# Smr domain-containing protein: minibinder variants

The most distinctive residue of this site is a phenylalanine in a surface loop. It is a greasy, aromatic side chain set close to charged and polar neighbors, so a binder has to cover it without neglecting the charges around it. The target is an Smr domain-containing protein, and the chain modelled here may be one domain of it.

Target sequence: MKIKTLDLHMVRHAYVDDKVREFLNFADLPVRIITGRSKQMREIVLAIINEYEYEFHFESAHNFGALIISDIKR

Starting minibinder sequence: MSEKAKQILEAIRKVIANPSRPQGYLITSDDKKSSVVVQPDPDEKTGKYSKLLVGFIDKNGNDSSIVVDLEEVTEEVSEELIRKALATLNQ

A model of the two together, with the target as the first chain:
């Protein structure tokens, strides 16, 4: 199954918050967000995911540059 | 046991209890500069979430991880994982 992906690697940090919120507001879960290995990018995205109370996980041990947002927290 | 250690242990237990719902548990240092994630990890061949991943993200943004088959996560393994996680969070 293909999942919708937001790729942030070319996005300036100042615009990341708005782009992530827009993406999450219109997307059906699950989705993928590509942050790259930037500490700041991961922190911005994870803060929004936590505010939205979504479940997430890193895609795998081999890819800490991508987050899977899987469900609403229960 | 410290509050962070309790959080990491509880996250490990939650992953063991329900690995088919792949949820990450993020434990962040008090200064928010380092983090540990605990989550299921997929087996590369089967795609099933049969492994425990503990990821360490240090204050410089360097990431590393340990992956253990869920059936091999003993109390001793958990204690070692918690020790390594605390070393990351207390840098």
């Amino acid at each position: 199954m293909k999942i919708k992906t937001l790729d942030l690697h070319m996005v300036r940090h100042a615009y990341v918050d708005d782009k992530v919120r827009e993406f999450l507001n219109f997307a059906d879960l699950p989705v993928r967000i590509i942050t790259g290995r930037s500490k700041q990018m991961r922190e911005i995205v994870l803060a929004i995911i936590n505010e939205y109370e979504y479940e997430f996980h890193f895609e795998s041990a081999h890819n800490f540059g991508a987050l899977i947002i899987s469900d609403i927290k229960r | 046991m410290s509050e962070k250690a309790k959080q990491i242990l509880e996250a490990i237990r939650k992953v063991i209890a329900n690995p088919s719902r792949p949820q990450g548990y993020l434990i962040t240092s008090d200064d928010k500069k380092s983090s540990v994630v605990v989550q299921p990890d997929p087996d590369e061949k089967t795609g099933k979430y049969s492994k425990l991943l503990v990821g360490f993200i240090d204050k410089n943004g360097n990431d590393s991880s340990i992956v253990v088959d869920l059936e091999e996560v003993t109390e001793e393994v958990s204690e070692e994982l918690i020790r390594k996680a605390l070393a990351t969070l207390n840098q």

That phenylalanine is the target's F64. Beside it runs a strand carrying E55, F56, H57 and F58, and a helix adds K39, R42, E43 and L46. In the starting design, the binder's V37, L53, D63 and S65 all pack against F64. The binder's R21 forms salt bridges with the target's E55 and D71, while its G24 pairs backbone to backbone with F56.

Everything below, structures and rankings alike, is computed; none of it has been measured in a laboratory. Each variant is compared with the baseline, meaning the best-ranked design up to that point.

## G24A

This change adds a single methyl group in the binder loop just before strand 1. The variant is a better predicted binder than the starting design and becomes the baseline. G24 pairs backbone to backbone with the target's F56, and A24 keeps that pairing while also packing against F56 and H57. The small gain in nonpolar surface next to two rings probably helps. Elsewhere, the binder's I57 loses its packing on F58.

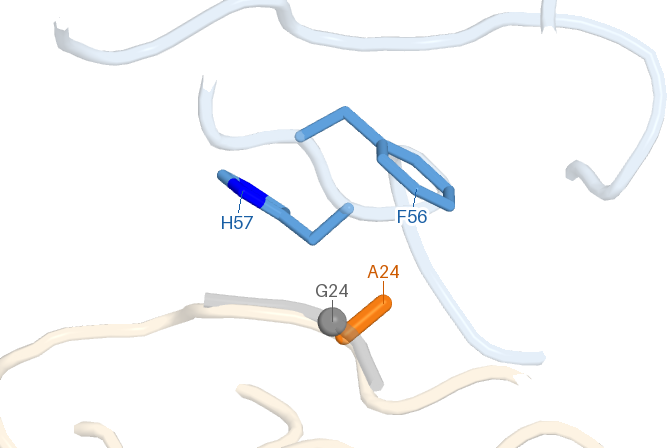
Close-up of G24A with the target's F56 and H57; the old side chain is gray, the new one orange and the target's residues blue. In every panel, a dashed line is a polar contact in that particular model; the description keeps to bonds found in a majority of the models.

## P22R

P22 sits in the same binder loop, and here it becomes a long, charged arginine. The variant ranks lower in the predictions, so the baseline stays. P22 packs on the target's H57 and makes a backbone H-bond to it. R22 has neither, only slight contact with F56, H57 and S70. The likely cause is the loss of that compact fit against H57.

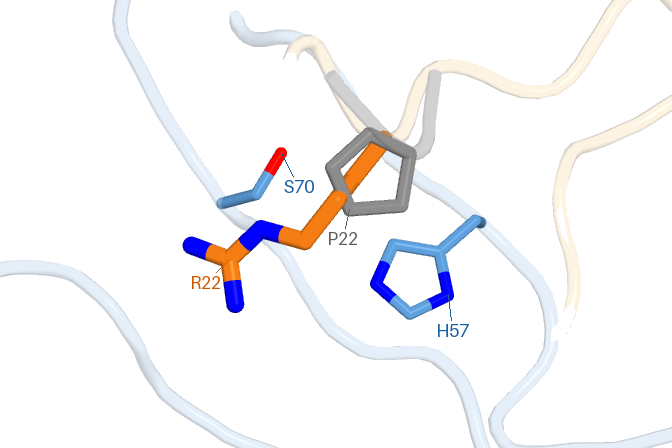
Close-up of P22R with the target's H57 and S70.

## G61S

This change puts a small hydroxyl side chain on strand 4 of the binder. The variant ranks level with the baseline, which is kept. G61 lies at the margin of the interface, lightly touching the target's R37 and K39, and S61 touches only K39. Other contacts trade places: R21 gains an H-bond to the backbone of I72 and Y49 one to H57, while E44 loses its H-bond to H62 and D63 its salt bridge with R37. These gains and losses may roughly cancel.

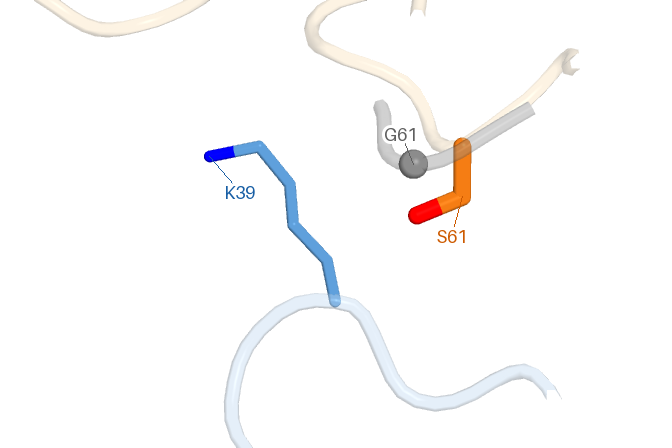
Close-up of G61S with the target's K39.

## L26E

On strand 1 of the binder, a greasy leucine gives way to a negatively charged glutamate. The variant is a poorer predicted binder and is not carried forward. In the baseline, L26 makes light contact with the target's L46; E26 holds no lasting contact with the target at all. A charged side chain is a poor partner for a leucine, which probably accounts for the drop.

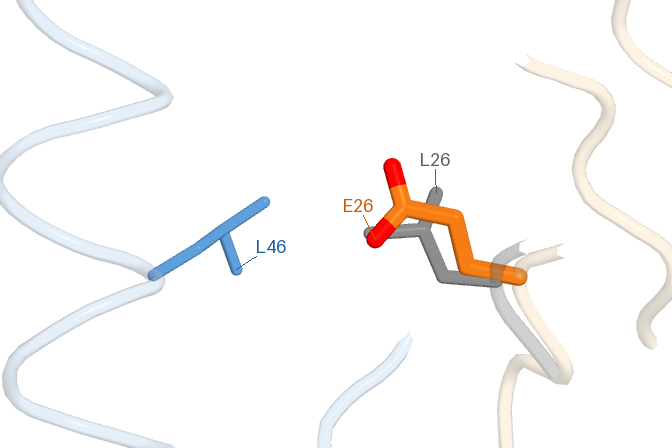
Close-up of L26E with the target's L46.

## I57L

Strand 3 of the binder swaps one greasy side chain for another of the same size but a different shape. The variant ranks higher in the predictions and becomes the new baseline. I57 only grazes the target's R42 and F58, whereas L57 packs on both. Leucine's different branching probably suits this spot better. The gain comes even though the binder's D63 loses its salt bridge with R37.

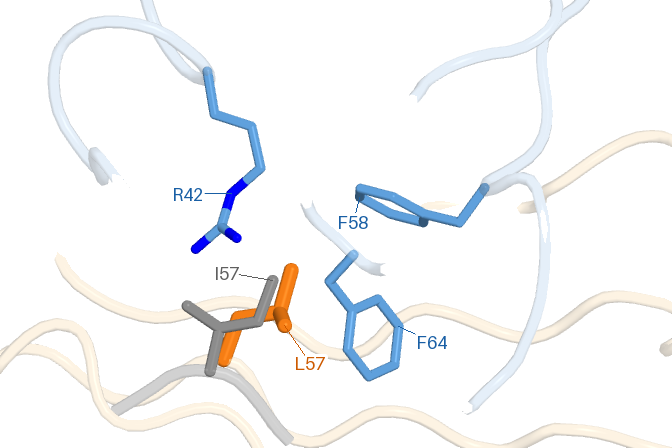
Close-up of I57L with the target's R42, F58 and F64.

## A24F and D63W

Two changes arrive together, a large aromatic ring in the loop before strand 1 and another on strand 4. The variant is a far poorer predicted binder, and the baseline stands. A24 pairs with the backbone of the target's F56 and packs on F56 and H57, while D63 forms a salt bridge with R42 and packs on F64. With both changes made, the model no longer settles on a credible binding position, so no new contacts can be read. Tryptophan cannot replace the negative charge facing R42, which may contribute, but the two effects cannot be separated.

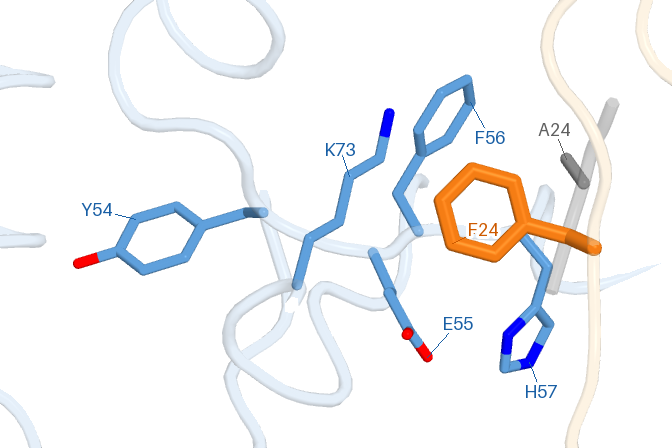
Close-up of A24F with the target's Y54, E55, F56, H57 and K73.

## L53R and D63Q

Here strand 3 of the binder gains a positive charge and strand 4 loses a negative one. The variant ranks far lower in the predictions and is dropped. L53 packs on the target's A61 and F64, next to D63 with its R42 salt bridge and its own packing on F64. The model again finds no binding position it can trust. Both changes plausibly hurt, since arginine is a poor stand-in for a greasy residue against F64 and glutamine carries no charge for R42, but the pair cannot be untangled.

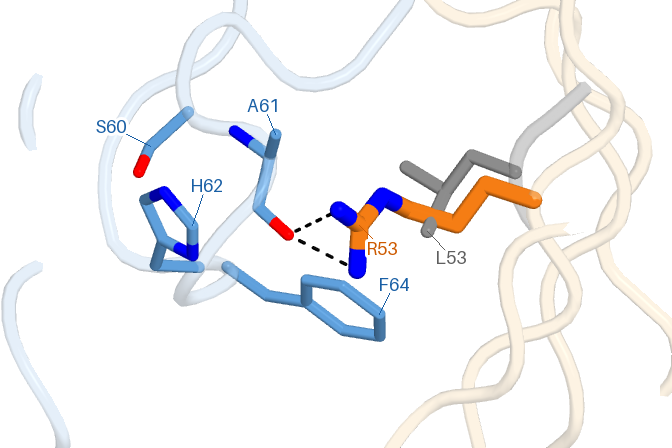
Close-up of L53R with the target's S60, A61, H62 and F64.

## R21H

The change replaces a long, charged side chain in the binder's first contact loop with a shorter ring. The variant is on a par with the baseline, which remains in place. R21 forms a salt bridge with the target's E55 but sits near the like-charged R74. H21 instead makes an H-bond to E55 and packs against it. Keeping a polar link to E55 may be enough to hold the ranking steady.

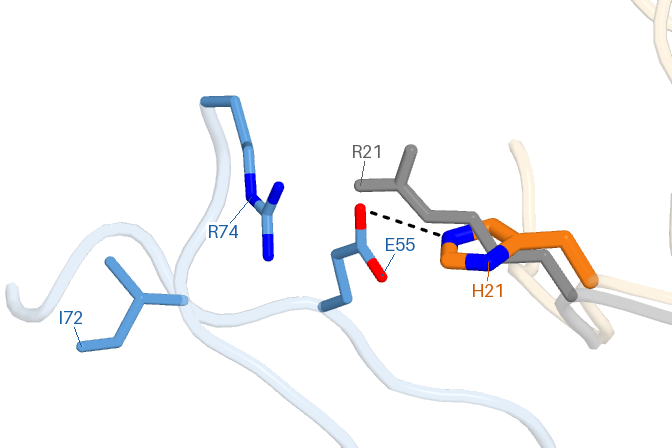
Close-up of R21H with the target's E55, I72 and R74.

## S35K and D41M

Both changes fall on strand 2 of the binder, one adding a long positive side chain and the other exchanging a negative charge for a greasy one. The variant is a better predicted binder and becomes the baseline. S35 has no stable contact with the target, while K35 forms a salt bridge with E43 and packs on E43 and L46. D41 makes an H-bond to the backbone of A61; M41 gives that up and packs on S60.

L26 also now packs on L46 and F56, and L57 exchanges F58 for F64. The new salt bridge is an appealing explanation, but the credit belongs to the pair.

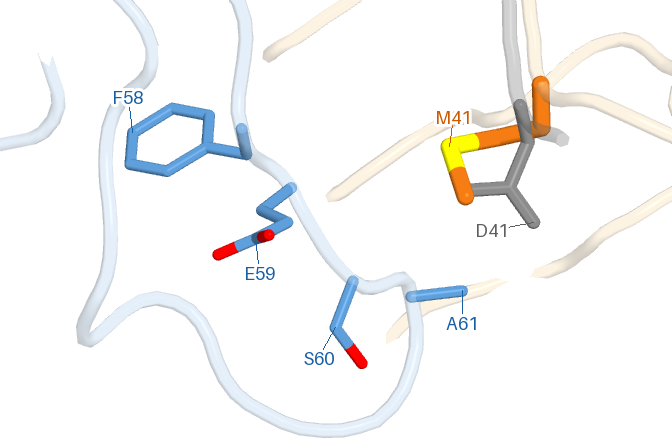
Close-up of D41M with the target's F58, E59, S60 and A61.

## L57V and D63E

Strand 3 of the binder gets a shorter greasy side chain, and strand 4 a longer acid. The variant ranks far lower in the predictions, leaving the baseline as it was. L57 packs on the target's R42 and F64, but V57 reaches only F64. E63 keeps everything D63 has, the salt bridge with R42 and the packing on F64.

Other losses are wider: L26 and K35 come off L46, and L53 comes off F64. New contacts from R21 to the backbone of I72 and from Y49 to H57 do not make up for them. Valine's shorter reach may matter, though the size of the drop is not fully explained.

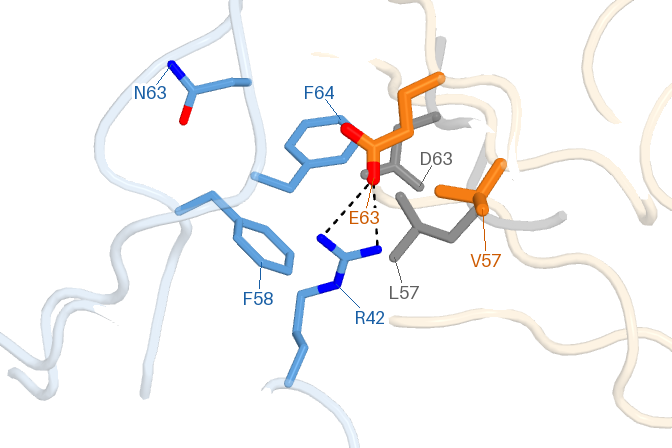
Close-up of L57V and D63E with the target's R42, F58, N63 and F64.

## R21W and D58E

A bulky aromatic enters the binder's loop before strand 1, and an acid on strand 3 becomes one carbon longer. The variant is a poorer predicted binder than the baseline, which is retained. R21 forms a salt bridge with the target's E55 and packs on R74, despite the like charge there. W21 makes only an H-bond to E55, with packing on E55 and K73. Residue 58 grazes K39 before and after. The lost charge pairing at E55 may be part of the reason, although R21H also lacks it and holds level.

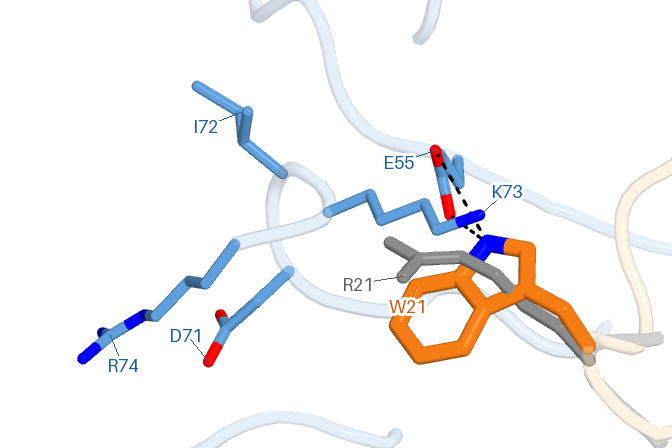
Close-up of R21W with the target's E55, D71, I72, K73 and R74.

## L57F

This change tries an aromatic ring at the strand 3 position of the binder. The variant ranks lower in the predictions and is not adopted. Locally nothing is missing, since F57 packs on the target's R42 and F64 as L57 does, and on F58 as well. The losses lie elsewhere: L26 no longer packs on L46 or F56, and K35 leaves L46. The larger ring may shift the binder enough to cost those contacts.

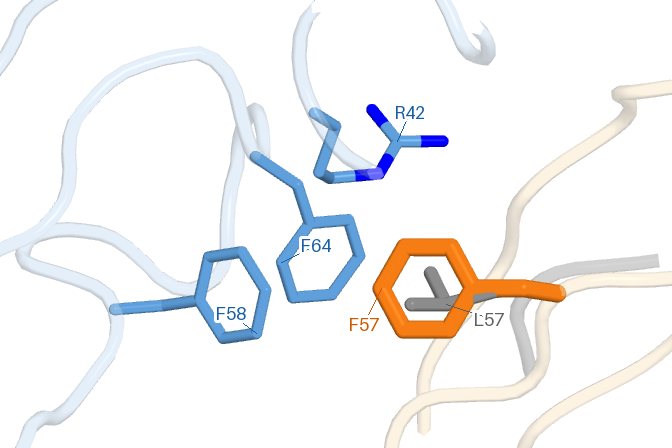
Close-up of L57F with the target's R42, F58 and F64.

## Q23W and G61W

Two tryptophans go in together, one in the binder's loop before strand 1 and one on strand 4. The variant is a far poorer predicted binder, so the baseline holds. At the changed positions themselves the contacts look sound: W23 packs on the target's E55 as Q23 does, and W61 gains packing on K39 and a backbone H-bond to it. Yet R21 loses its salt bridge with E55, and L53 loses its packing on F64. Bulk at one or both positions probably disturbs the fit, but which one is unknown.

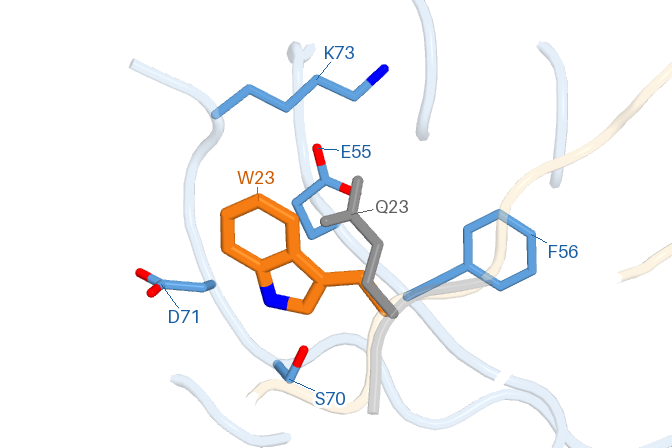
Close-up of Q23W with the target's E55, F56, S70, D71 and K73.

## E44D

The change shortens an acid by one carbon in the binder loop after strand 2. The variant ranks about equal to the baseline, and the baseline is kept. E44 only brushes the target's H62, and D44 has no lasting contact. With so little at stake here, a neutral result is unsurprising.

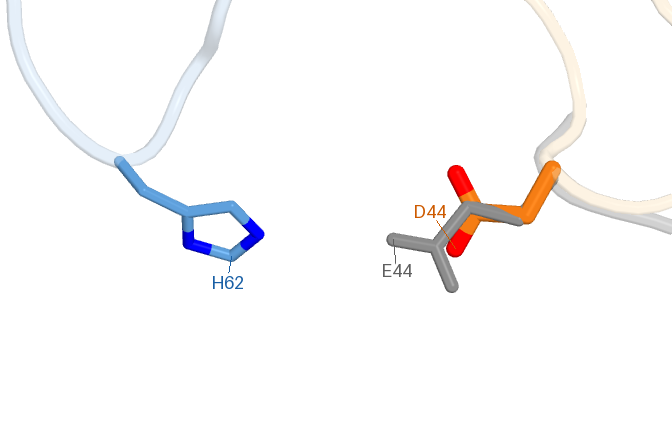
Close-up of E44D with the target's H62.

## R21K and P22M

Neighboring residues in the binder's first contact loop change together, one positive side chain for another and a proline for a flexible greasy residue. The variant shows no real difference in predicted ranking, and the baseline stays. K21 keeps the salt bridge with the target's E55 but not the packing on R74. M22 keeps both the packing on H57 and the backbone H-bond to it. Conserving charge at one position and nonpolar character at the other probably explains the even result.

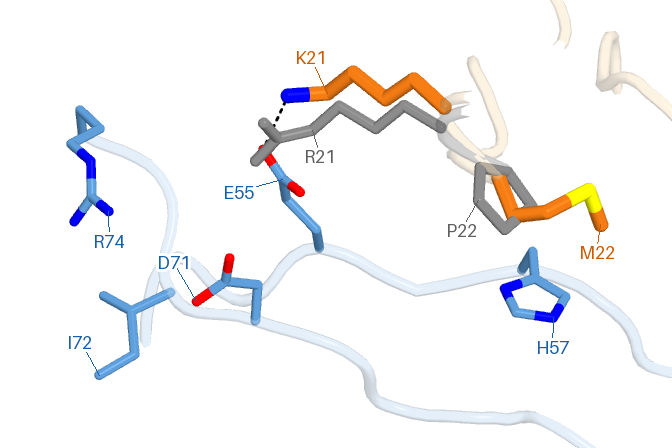
Close-up of R21K and P22M with the target's E55, H57, D71, I72 and R74.

## M41N

On strand 2 of the binder, the methionine becomes a shorter, polar asparagine. The variant is a poorer predicted binder and goes no further. M41 packs on the target's S60, while N41 makes only faint contact with E59 and A61. Y49 gains an H-bond to H57 and K59 a backbone H-bond to K39, but neither rescues the ranking. The loss of methionine's longer, greasier side chain is the probable reason.

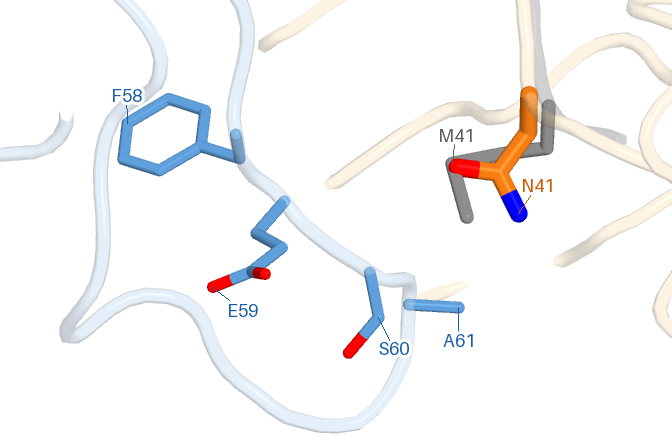
Close-up of M41N with the target's F58, E59, S60 and A61.

## Q39F

This change puts an aromatic ring in place of a polar side chain in the middle of strand 2 of the binder. The variant ranks far lower in the predictions, and the baseline is unchanged. Q39 packs on the target's H57 and F58, and its side chain makes an H-bond to the backbone of F58. For F39 the model offers no dependable position. Phenylalanine's side chain cannot form that H-bond, which likely contributes.

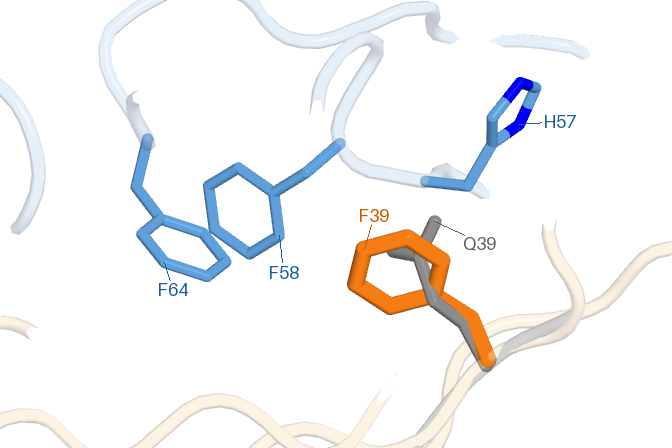
Close-up of Q39F, with the variant laid onto the earlier design's pose, and the target's H57, F58 and F64.

## P22R and K35S

The loop arginine appears again, this time with serine in place of the strand 2 lysine. The variant is a far poorer predicted binder and is set aside. R22 now keeps both the packing on the target's H57 and the backbone H-bond to it. S35, however, has no stable contact, so the salt bridge with E43 and the packing on E43 and L46 are gone. L26 also loses L46 and F56. The contacts point toward the lysine's loss, but the pairing leaves this unproven.

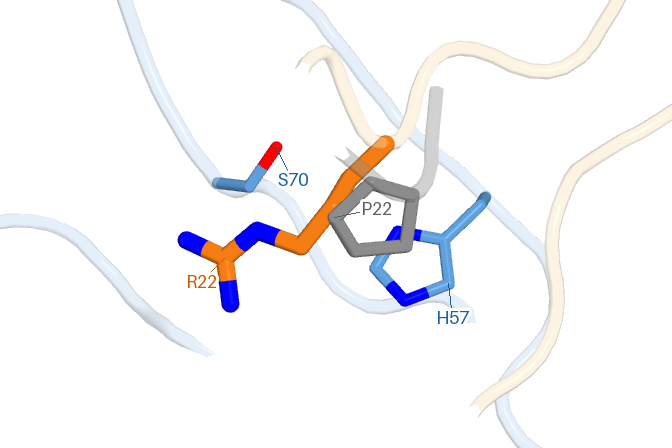
Close-up of P22R with the target's H57 and S70.

## R21K and Q39F

Lysine in the loop before strand 1 is combined with phenylalanine on strand 2 of the binder. The variant ranks far lower in the predictions, and the baseline remains. R21's salt bridge with the target's E55 and Q39's contacts with H57 and F58 can no longer be traced, because the model gives no reliable position. Q39F alone has the same result, and R21K is tolerated alongside P22M, so the phenylalanine is the likelier cause.

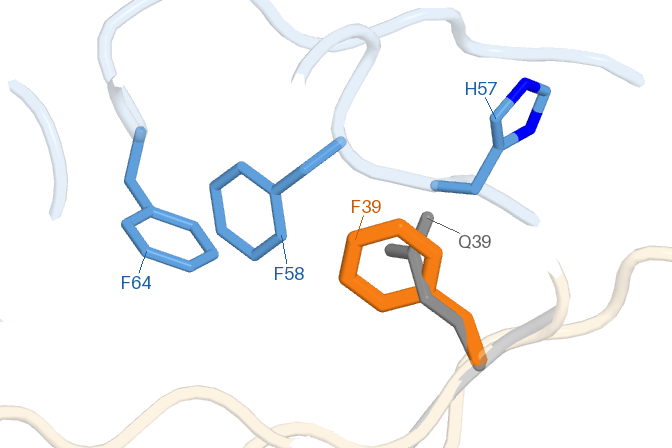
Close-up of Q39F, with the variant laid onto the earlier design's pose, and the target's H57, F58 and F64.

## The best-ranked design

The overall best is the baseline set by S35K and D41M, which also carries G24A and I57L. It is a far better predicted binder than the starting design, and its modelled interface is confident.

Best-ranked minibinder sequence: MSEKAKQILEAIRKVIANPSRPQAYLITSDDKKSKVVVQPMPDEKTGKYSKLLVGFLDKNGNDSSIVVDLEEVTEEVSEELIRKALATLNQ

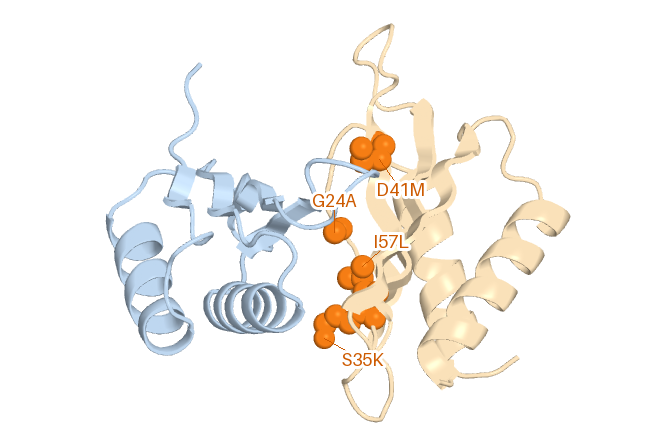
The whole complex, with the target in pale blue, the binder in pale orange and the side chains that differ from the start shown as orange spheres.

## What this target wants from a binder

The predictions favor a greasy center with charges placed around it. On the binder, L53 and L57 cover the target's F64, and L26 reaches L46 and F56. Position 57 favors leucine: isoleucine and phenylalanine each rank lower in single changes, and valine does so alongside D63E. Position 26 does not favor glutamate. L53 is best left greasy, though its arginine variant also carries D63Q.

Charges appear to matter where they meet an opposite partner. K35 faces E43 and D63 faces R42. Every variant that alters either residue ranks far lower, but always with a second change, so the evidence is suggestive. Position 21 is more forgiving: histidine and, with P22M, lysine hold level, so a polar or positive group near E55 seems sufficient. Tryptophan there, tested with D58E, does not.

Along the target's strand, the predictions favor a close, modest fit. Alanine at 24 adds contact without losing the backbone pairing with F56. Position 22 favors a compact or greasy residue against H57 over arginine. Q39 should keep its side chain H-bond to the backbone of F58, and phenylalanine there is best avoided. Methionine at 41 is preferred to asparagine beside S60.

At the margins, G61S and E44D change little, so these positions offer little to gain from such small changes. Large aromatic rings are the clearest risk: every variant that adds one ranks lower, even when its local contacts look good, although several of those also carry another change.